Researcher: A binder for this site must cover exposed nonpolar side chains while accommodating the histidines, charged groups and backbone atoms around them. The target is the sugar phosphatase YfbT from Acidobacteriota, and the design is a 91-residue minibinder.

Target sequence: MTQLDCAALLFDMDGVLINSTPAVARVWRRWAADHGFDPDEVIAHAHGRPSLATIREYLPNSDHEAENREVERREIEDLEGVVPLPGALDLLRRLPESRWTIVTSSTRPLAEVRIRAAGLPLPKNLITSNDITHGKPHPEPYLKAAAILGFPPAACIIFEDVPAGIRSGKAAGGKVIAFTTTVQEPDLRAAGADWVLESCANVRLVSSNEKLRLYLAES

Starting binder: DRERFKRFIRDLEILLKRLKKRGNKAEYSLVLIFLEALQKRAKRGDASEDEIIEFALSYARVLLRFFEENGGDEEDIDYVKALRKEVKAMR

Here is the predicted structure of the unmutated complex.
């Protein structure tokens, strides 16, 4: 049994707190059909990657920003099946408002509708792509989150589910708990994950006025 | 202490200007985060001198690692090393 002390928790959104996979897959399936691509190939390519990366790969000569805005519009409009992942709500309810936030590669409008659709509390200082110049795996997103909460990055625990996010958290100086939601444990470890768990349900929180204590139920 | 802290802030501002002039956007964004975080933490007034030092060292380590691993300009790497030494000397 692993016990960790920290000042703050920094959570990725999709694949950590929220299951949006069916909604994302529906959006890419329609997008692929609209552009004449194999939907299963596009969905597999897009899985765990930024939407702009997929757009650049499949439509290199397009207006990538305009295509990305259309993908975002469709994602905002399709929230069916967006639900919390196991243990996410219970963990977030127990956290003091000043000691956690969400750090997402999604835009602010998309992140807010997904958080609401999943029935999760909206963090006071949500970090989205609109707040960032350099996204994951760059350390900026998680470093900015630590800075806004007012803690040293070394005192933060980061929760991620994909290699780019794990590398971002490690580069920001934090320790990373990775979930097997999207990618298998060997790739998570290779990216630098300090612990690998299935979900927030494996994390039990005891907090005090001065710090957070986590108990990890490793399998 | 107060004068060392003011000098440290000015040294970070100098680094920001150099990075901006050279177009080192990725490095610039991290140093800006560090500067703003440090000023905000100090302004709160609830941190001991040792806590401010550890706060600054945590961010400086992130900057140095990033510059070294991403082909940062040798002069800027040396500057960040000097900044880290400056913070350590405040202890």
């Amino acid at each position: 049994m692993t016990q960790l002390d920290c000042a703050a928790l920094l959570f990725d959104m999709d694949g950590v707190l929220i299951n949006s996979t069916p909604a994302v897959a529906r959006v890419w399936r329609r997008w692929a059909a609209d552009h004449g691509f194999d939907p299963d190939e596009v969905i597999a390519h897009a899985h765990g990657r930024p939407s702009l990366a997929t757009i650049r790969e499949y439509l290199p000569n397009s207006d990538h920003e305009a295509e990305n805005r259309e993908v975002e519009r469709r994602e905002i409009e399709d929230l069916e099946g967006v639900v919390p992942l196991p243990g996410a709500l219970d963990l977030l309810r127990r956290l003091p408002e000043s000691r956690w936030t969400i750090v997402t590669s999604s835009t602010r409008p998309l992140a807010e509708v997904r958080i609401r659709a999943a029935g999760l509390p909206l963090p006071k200082n949500l970090i989205t792509s609109n707040d960032i110049t350099h996204g994951k795996p760059h350390p900026e997103p998680y470093l900015k989150a630590a800075a806004i909460l007012g803690f040293p990055p070394a005192a933060c625990i980061i929760f991620e589910d994909v290699p780019a996010g794990i590398r971002s958290g490690k580069a920001a100086g934090g320790k990373v708990i990775a979930f097997t939601t999207t990618v298998q444990e060997p790739d998570l470890r290779a990216a630098g994950a300090d612990w690998v768990l299935e979900s927030c349900a494996n994390v039990r929180l005891v907090s005090s006025n001065e710090k957070l204590r986590l108990y990890l139920a490793e399998s | 202490d107060r004068e060392r802290f003011k000098r440290f802030i000015r040294d970070l501002e100098i680094l920001l200007k150099r990075l901006k002039k050279r177009g080192n956007k990725a490095e610039y964004s991290l140093v800006l985060i560090f500067l703003e975080a440090l000023q905000k933490r100090a302004k709160r007034g609830d941190a001991s001198e040792d806590e401010i030092i550890e706060f600054a060292l945590s961010y400086a380590r992130v900057l140095l690692r990033f510059f070294e691993e991403n082909g940062g300009d040798e002069e800027d790497i040396d500057y960040v090393k000097a900044l880290r030494k400056e913070v350590k000397a405040m202890r």

Modeller: All the structures and binding effects we discuss are computed predictions, not measurements. Each candidate is compared with its parent, the best design so far.

Researcher: Would the binder bind better or worse after p.Arg65Trp?

Modeller: Far worse, by prediction. In the parent, Arg65 on helix 3 hydrogen-bonds to the backbone of target Lys170. With tryptophan, the binder has no reliable placement on the target. The broad, rigid ring may not fit where a flexible chain does.

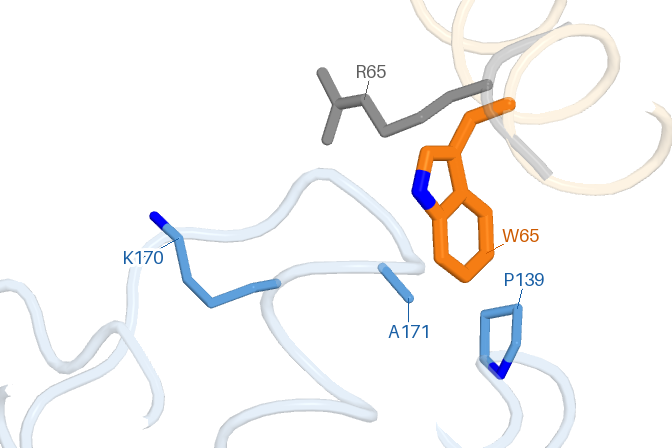
The p.Arg65Trp swap, with the old side chain gray, the new one orange, and target Pro139, Lys170 and Ala171 blue. In every panel, a dashed line is a polar contact in that particular model; the text follows the consensus of the predictions, so the two can differ.

Researcher: Tighter or looser binding after p.Val62Ala?

Modeller: Much looser, as modelled. Alanine on helix 3 still touches target Leu143 and Ala172, but binder Ser58 leaves target Pro153, and binder Tyr59 trades its backbone hydrogen bond from target Phe151 to Leu143. Binder Arg41 gains one to target Gly150. Valine's bulk probably keeps its neighbours seated.

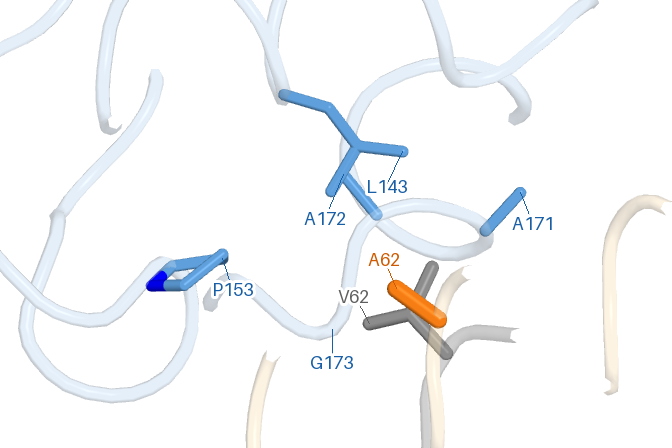
The p.Val62Ala swap beside target Leu143, Pro153 and Ala172.

Researcher: Does p.Arg41Lys + p.Tyr59His do anything to binding at all?

Modeller: Yes, it greatly weakens predicted binding. Arg41 on helix 2 only grazes target Gly150, whereas Tyr59 on helix 3 lies against target Leu143, Ala147 and Pro153 and hydrogen-bonds to the backbone of Ala147 and Phe151. The candidate yields no dependable complex. I suspect the tyrosine's loss, though the pair cannot establish that.

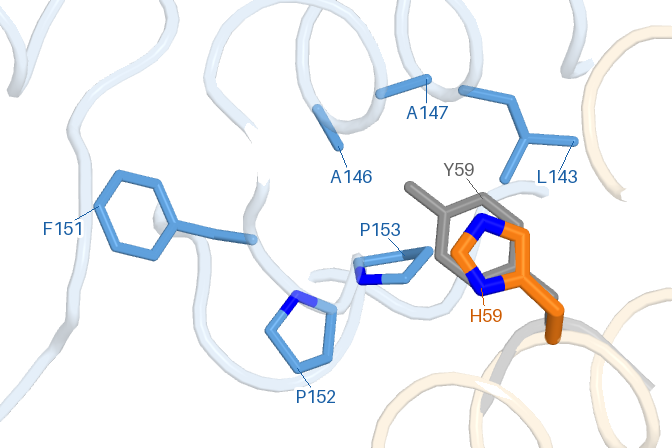
The p.Tyr59His swap among target Leu143, Ala147, Phe151 and Pro153.

Researcher: Explain what p.Phe55His + p.Tyr59His does to binding.

Modeller: It is predicted to impair binding severely. The parent's Phe55, a turn from Tyr59, covers target Gly150, Phe151 and Pro152. Smaller, more polar rings plausibly suit this nonpolar stretch poorly, but their placement is uncertain and their effects cannot be separated here.

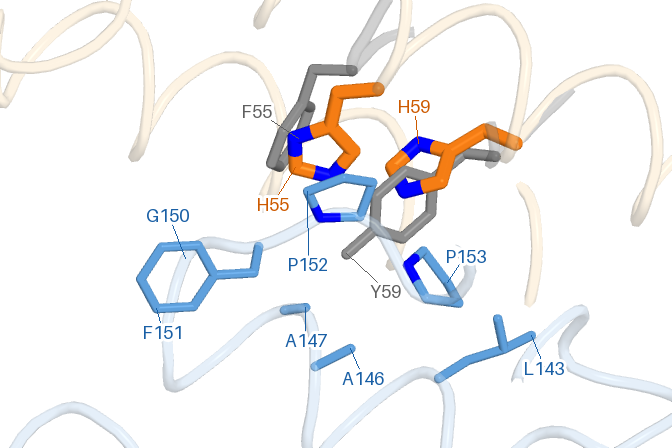
The p.Phe55His + p.Tyr59His swaps with target Leu143, Ala147, Phe151 and Pro152.

Researcher: Does p.Ser29Val make this a weaker binder?

Modeller: No, a stronger one in the predictions. Ser29 on helix 2 hydrogen-bonds to target Glu140, and valine rests against that residue instead. Covering the glutamate's carbon chain may be worth more than a hydrogen bond that water can also supply. This candidate becomes the parent.

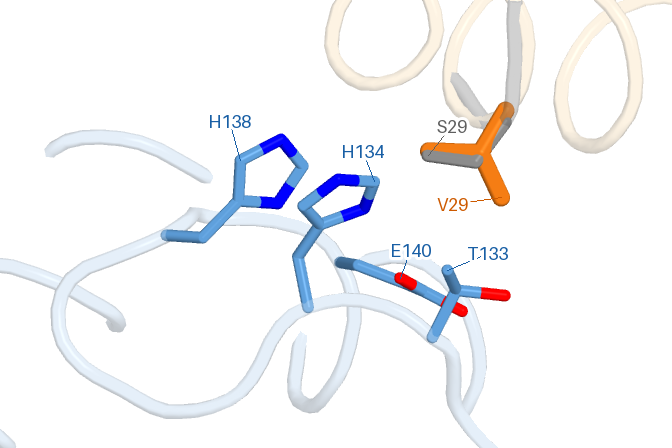
The p.Ser29Val swap near target His134, His138 and Glu140.

Researcher: Is the interaction likely to be reinforced by p.Tyr59His alone?

Modeller: No, it is expected to be badly undermined. Histidine keeps target Leu143 and Pro153 but loses Ala147 and the tyrosine's backbone hydrogen bonds. Binder Val29 gains target His134, yet binder Ala26, Leu30 and Lys40 lose links to target His138, Leu143 and Ile148, respectively. A small polar ring here seems to unsettle helix 2 as well.

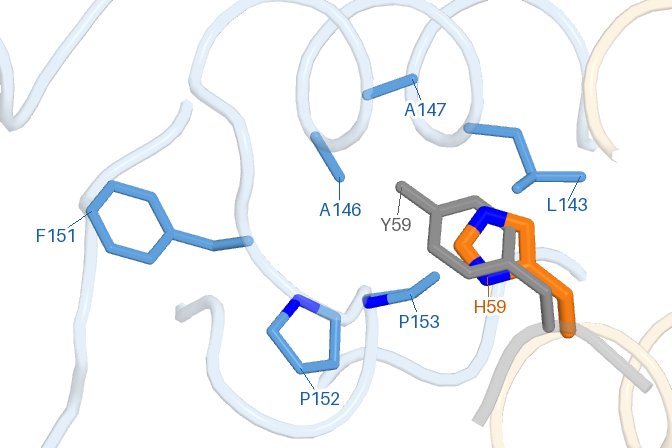
The p.Tyr59His swap with target Leu143, Ala147 and Pro153.

Researcher: Would binding be better or worse after p.Ala37Pro?

Modeller: Far worse, the prediction suggests. Ala37 on helix 2 sits against target Ala147, and with proline no trustworthy arrangement emerges. Proline lacks the backbone hydrogen that a helix needs, so it may distort this contact surface.

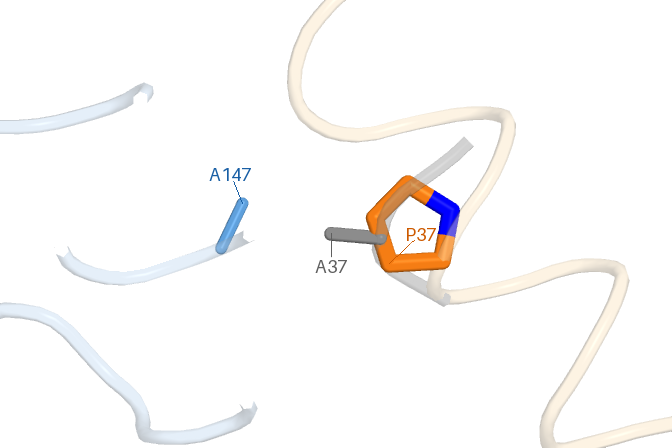
The p.Ala37Pro swap opposite target Ala147.

Researcher: Tighter or looser after p.Tyr59Leu?

Modeller: Much looser, by prediction. The tyrosine's contacts with target Leu143, Ala147 and Pro153 give way to an uncertain docking. Leucine is nonpolar, so hydrophobicity alone appears insufficient. The ring's reach and flat shape probably matter.

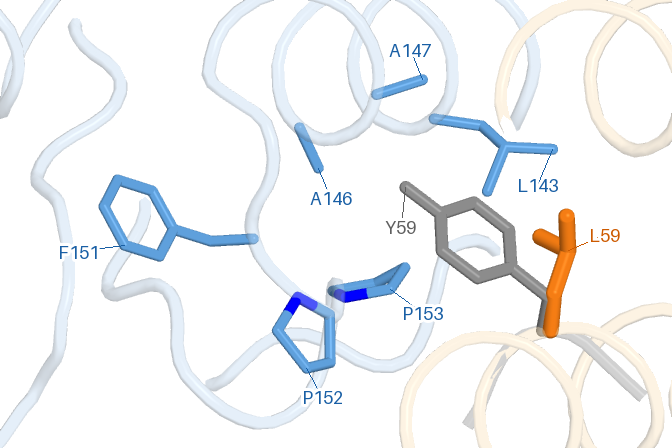
The p.Tyr59Leu swap amid target Leu143, Ala147 and Pro153.

Researcher: Does p.Arg44Asp + p.Ser58Glu affect binding at all?

Modeller: Yes, it sharply weakens computed binding. Arg44 on helix 2 only brushes target Leu149 and Gly150. Ser58 on helix 3 nestles against target Pro152 and Pro153 and hydrogen-bonds to the backbone of Ala154. The candidate has no clear bound position. Glutamate may crowd the serine's spot, but the charge reversal at 44 could contribute.

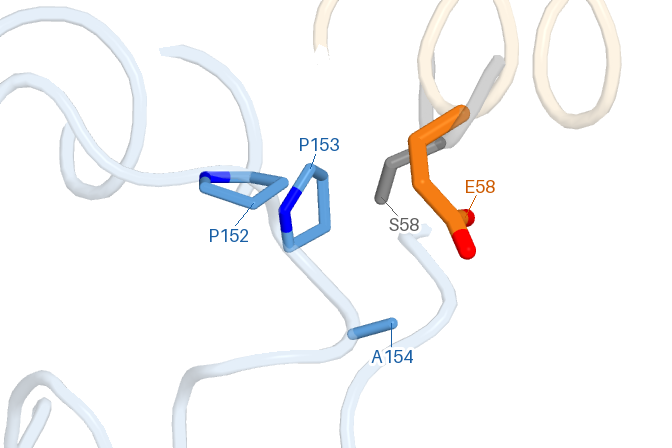
The p.Ser58Glu swap beside target Pro152, Pro153 and Ala154.

Researcher: Explain what p.Ser58Trp does to binding.

Modeller: It greatly impairs modelled binding. Serine's close approach to the target's prolines and Ala154 backbone presumably leaves no room for tryptophan, though the new complex is too uncertain to show a particular clash.

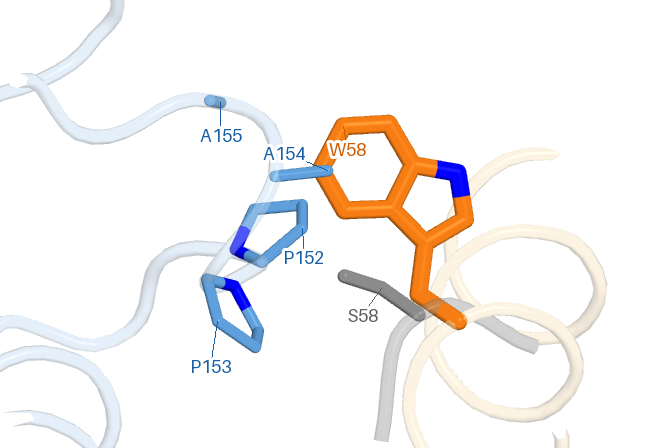
The p.Ser58Trp variant laid onto the parent's pose, with target Pro152, Pro153 and Ala154.

Researcher: Does p.Tyr59Glu make the binder weaker?

Modeller: Yes, far weaker in the predictions, and it cannot be placed with confidence. Glutamate would remove the ring lying against target Leu143, Ala147 and Pro153 and bring a charge into that nonpolar patch, probably a costly exchange.

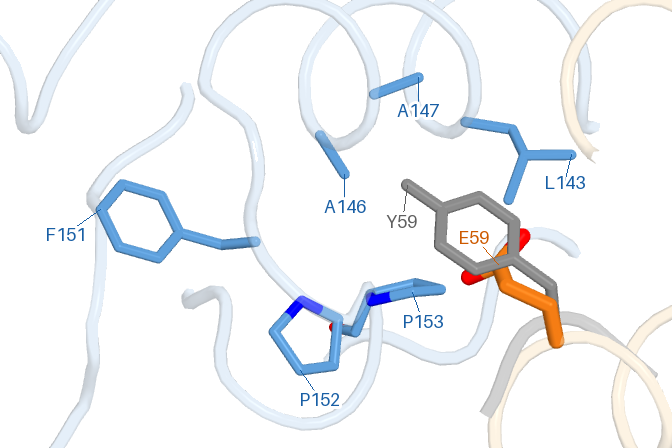
The p.Tyr59Glu variant laid onto the parent's pose, with target Leu143, Ala147 and Pro153.

Researcher: Is p.Val29Met likely to reinforce the interaction?

Modeller: No, it is predicted to undermine it. Methionine still meets target Glu140, but hydrogen bonds from binder Ala26 to target His138 and from binder Arg65 to target Lys170 disappear. The longer chain may nudge the binder out of the fit that compact valine allows.

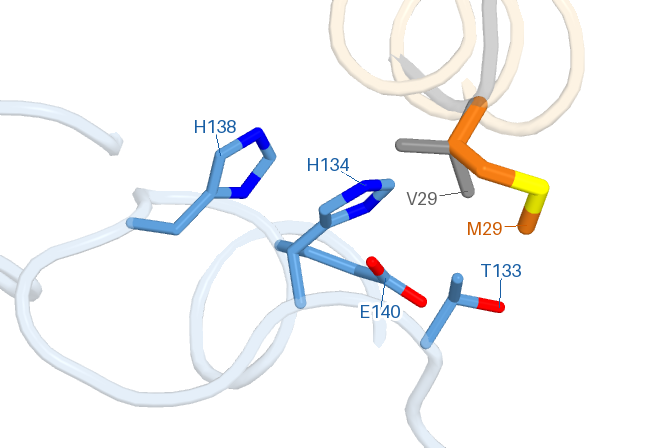
The p.Val29Met swap near target His134, His138 and Glu140.

Researcher: Would it bind better or worse after p.Leu30Tyr + p.Ser58Phe?

Modeller: Far worse, as computed. The parent's Leu30 on helix 2 fits against target His138, Pro139, Glu140 and Leu143, while its Ser58 sits by target Pro152 and Pro153. No convincing complex replaces those contacts. Either new ring could be too bulky.

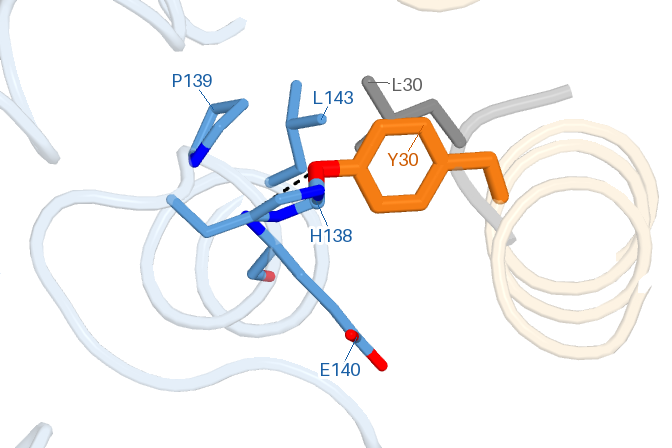
The p.Leu30Tyr swap with target His138, Pro139, Glu140 and Leu143.

Researcher: Tighter or looser after p.Leu30Ala?

Modeller: Much looser, by prediction, with the binder's position left unresolved. Alanine suits a helix, so the likelier cause is that a methyl group cannot span the surface leucine covers, from target His138 to Leu143.

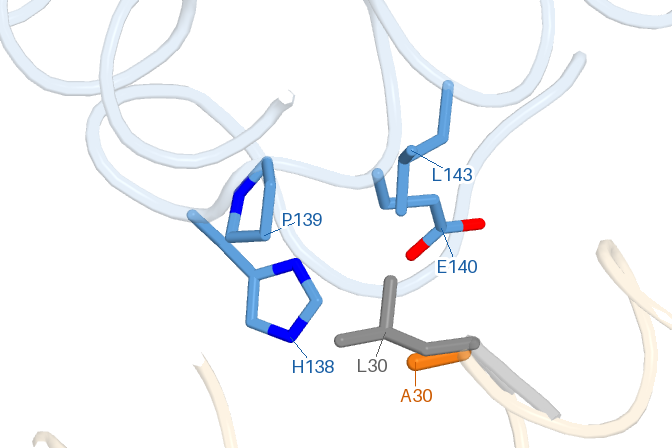
The p.Leu30Ala swap facing target His138, Pro139, Glu140 and Leu143.

Researcher: Does p.Arg65Met do anything to binding?

Modeller: Not really, it is predicted to be neutral. Methionine gives up the hydrogen bond to target Lys170 and only skims that residue and Ala171. Binder Lys40 also loses its bond to target Ile148. The arginine's bond thus looks dispensable, which points to shape as tryptophan's problem. The parent keeps Arg65.

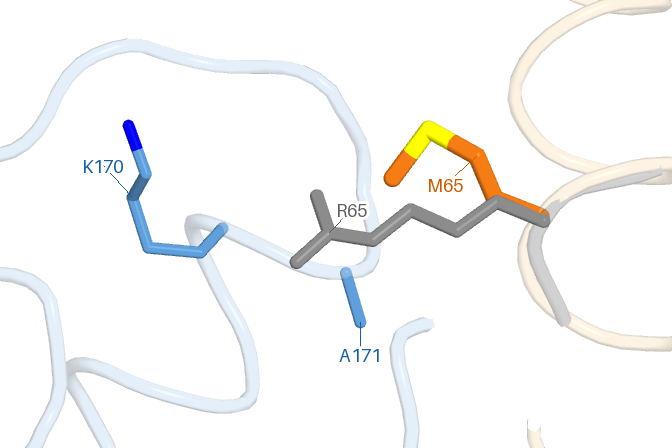
The p.Arg65Met swap next to target Lys170 and Ala171.

Researcher: Explain what p.Lys25Ser + p.Ala26Glu does to binding.

Modeller: It enhances predicted binding. On helix 2, Lys25 hardly reaches target His134, whereas serine hydrogen-bonds to it. Glu26 keeps alanine's contact with His134 and its backbone hydrogen bond to target His138, and now also lies against His138. Closer engagement of these histidines may explain the gain, though neither swap can be credited alone. Both pass into the new parent.

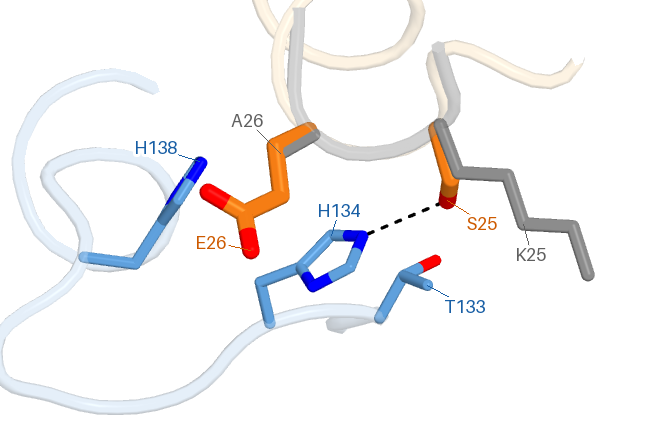
The p.Lys25Ser + p.Ala26Glu swaps by target Thr133, His134 and His138.

Researcher: Does p.Tyr59Phe + p.Val62Ala make this a weaker binder?

Modeller: Yes, weaker as modelled. Phenylalanine keeps the ring contacts without tyrosine's hydrogen bonds, and alanine still meets target Leu143 and Ala172. Binder Arg41 and Phe55 gain contacts with target Gly150 and Ala147, but binder Ile33, Lys40 and Ser58 lose theirs with target Leu143, Ile148 and Pro153, respectively. The smaller side chains may let the helices shift.

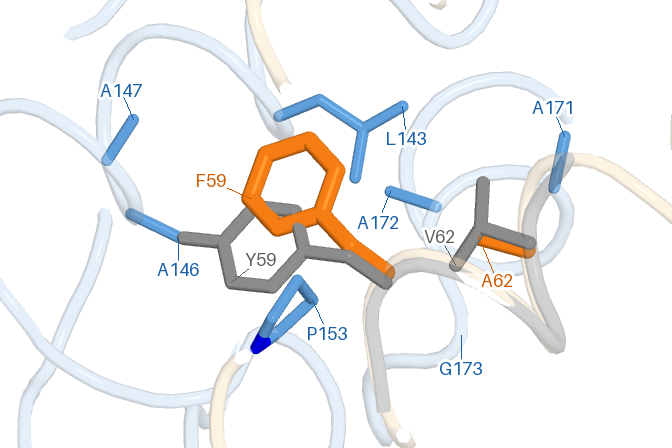
The p.Tyr59Phe + p.Val62Ala swaps with target Leu143, Ala147, Pro153 and Ala172.

Researcher: Is the interaction likely to be reinforced by p.Tyr59Phe + p.Tyr79Ser?

Modeller: No, it is expected to stay much as it is, so the parent stands. Position 79 on helix 4 has no lasting target contact with either residue. Binder Phe59 retains target Leu143, Ala147 and Pro153 without the hydrogen bonds, while binder Arg41 gains a bond to target Gly150 and binder Lys40 loses its bond to Ile148. I infer that the ring matters more than the hydroxyl, and that p.Val62Ala probably drives the previous loss.

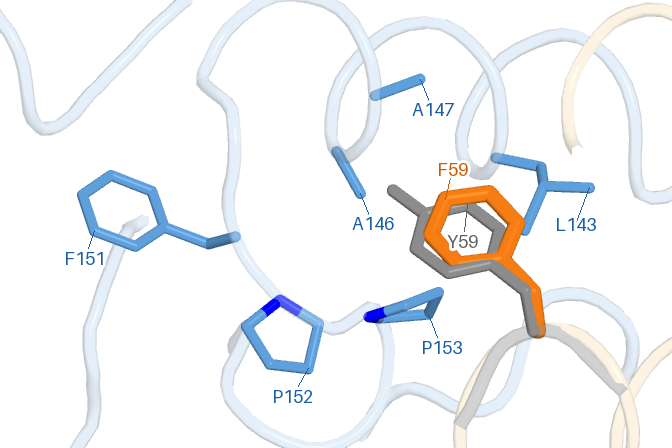
The p.Tyr59Phe swap among target Leu143, Ala147, Phe151 and Pro153.

Researcher: Which design is best overall?

Modeller: The one carrying p.Lys25Ser + p.Ala26Glu + p.Ser29Val. It is predicted to bind better than the start, and its interface is modelled with confidence.

Final binder: DRERFKRFIRDLEILLKRLKKRGNSEEYVLVLIFLEALQKRAKRGDASEDEIIEFALSYARVLLRFFEENGGDEEDIDYVKALRKEVKAMR

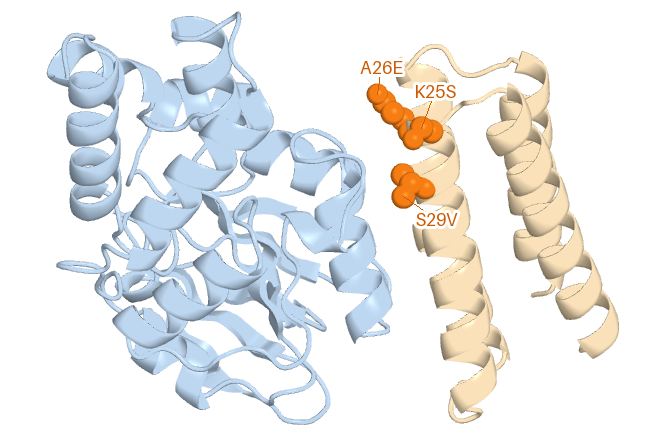
The whole final complex, target pale blue and binder pale orange, with the side chains changed by p.Lys25Ser + p.Ala26Glu + p.Ser29Val as orange spheres.

Researcher: What does this target want from a binder?

Modeller: The predictions favor a closely fitted nonpolar core on helices 2 and 3, centred on target Leu143. That means leucine at binder position 30, valine's bulk at 62, and a six-membered aromatic ring at 59, either tyrosine or apparently phenylalanine. Binder Ile33, Phe55 and Phe66 extend this surface, although none is swapped alone. Small residues seem to suit the close approaches, with binder Ala37 against target Ala147 and binder Ser58 against target Pro152 and Pro153.

The predicted gains lie at the edge, with compact valine at 29 against target Glu140, and the binder's Ser25 and Glu26 together by target His134 and His138. Position 65 accepts flexible arginine or methionine.

The predictions disfavor shrinking binder positions 30 or 62 to alanine, putting histidine, leucine or glutamate at 59, placing proline at 37, lengthening 29 to methionine, and adding tryptophan at 58 or 65. Across this site, they appear to reward side chains of matching size and shape more than any individual hydrogen bond.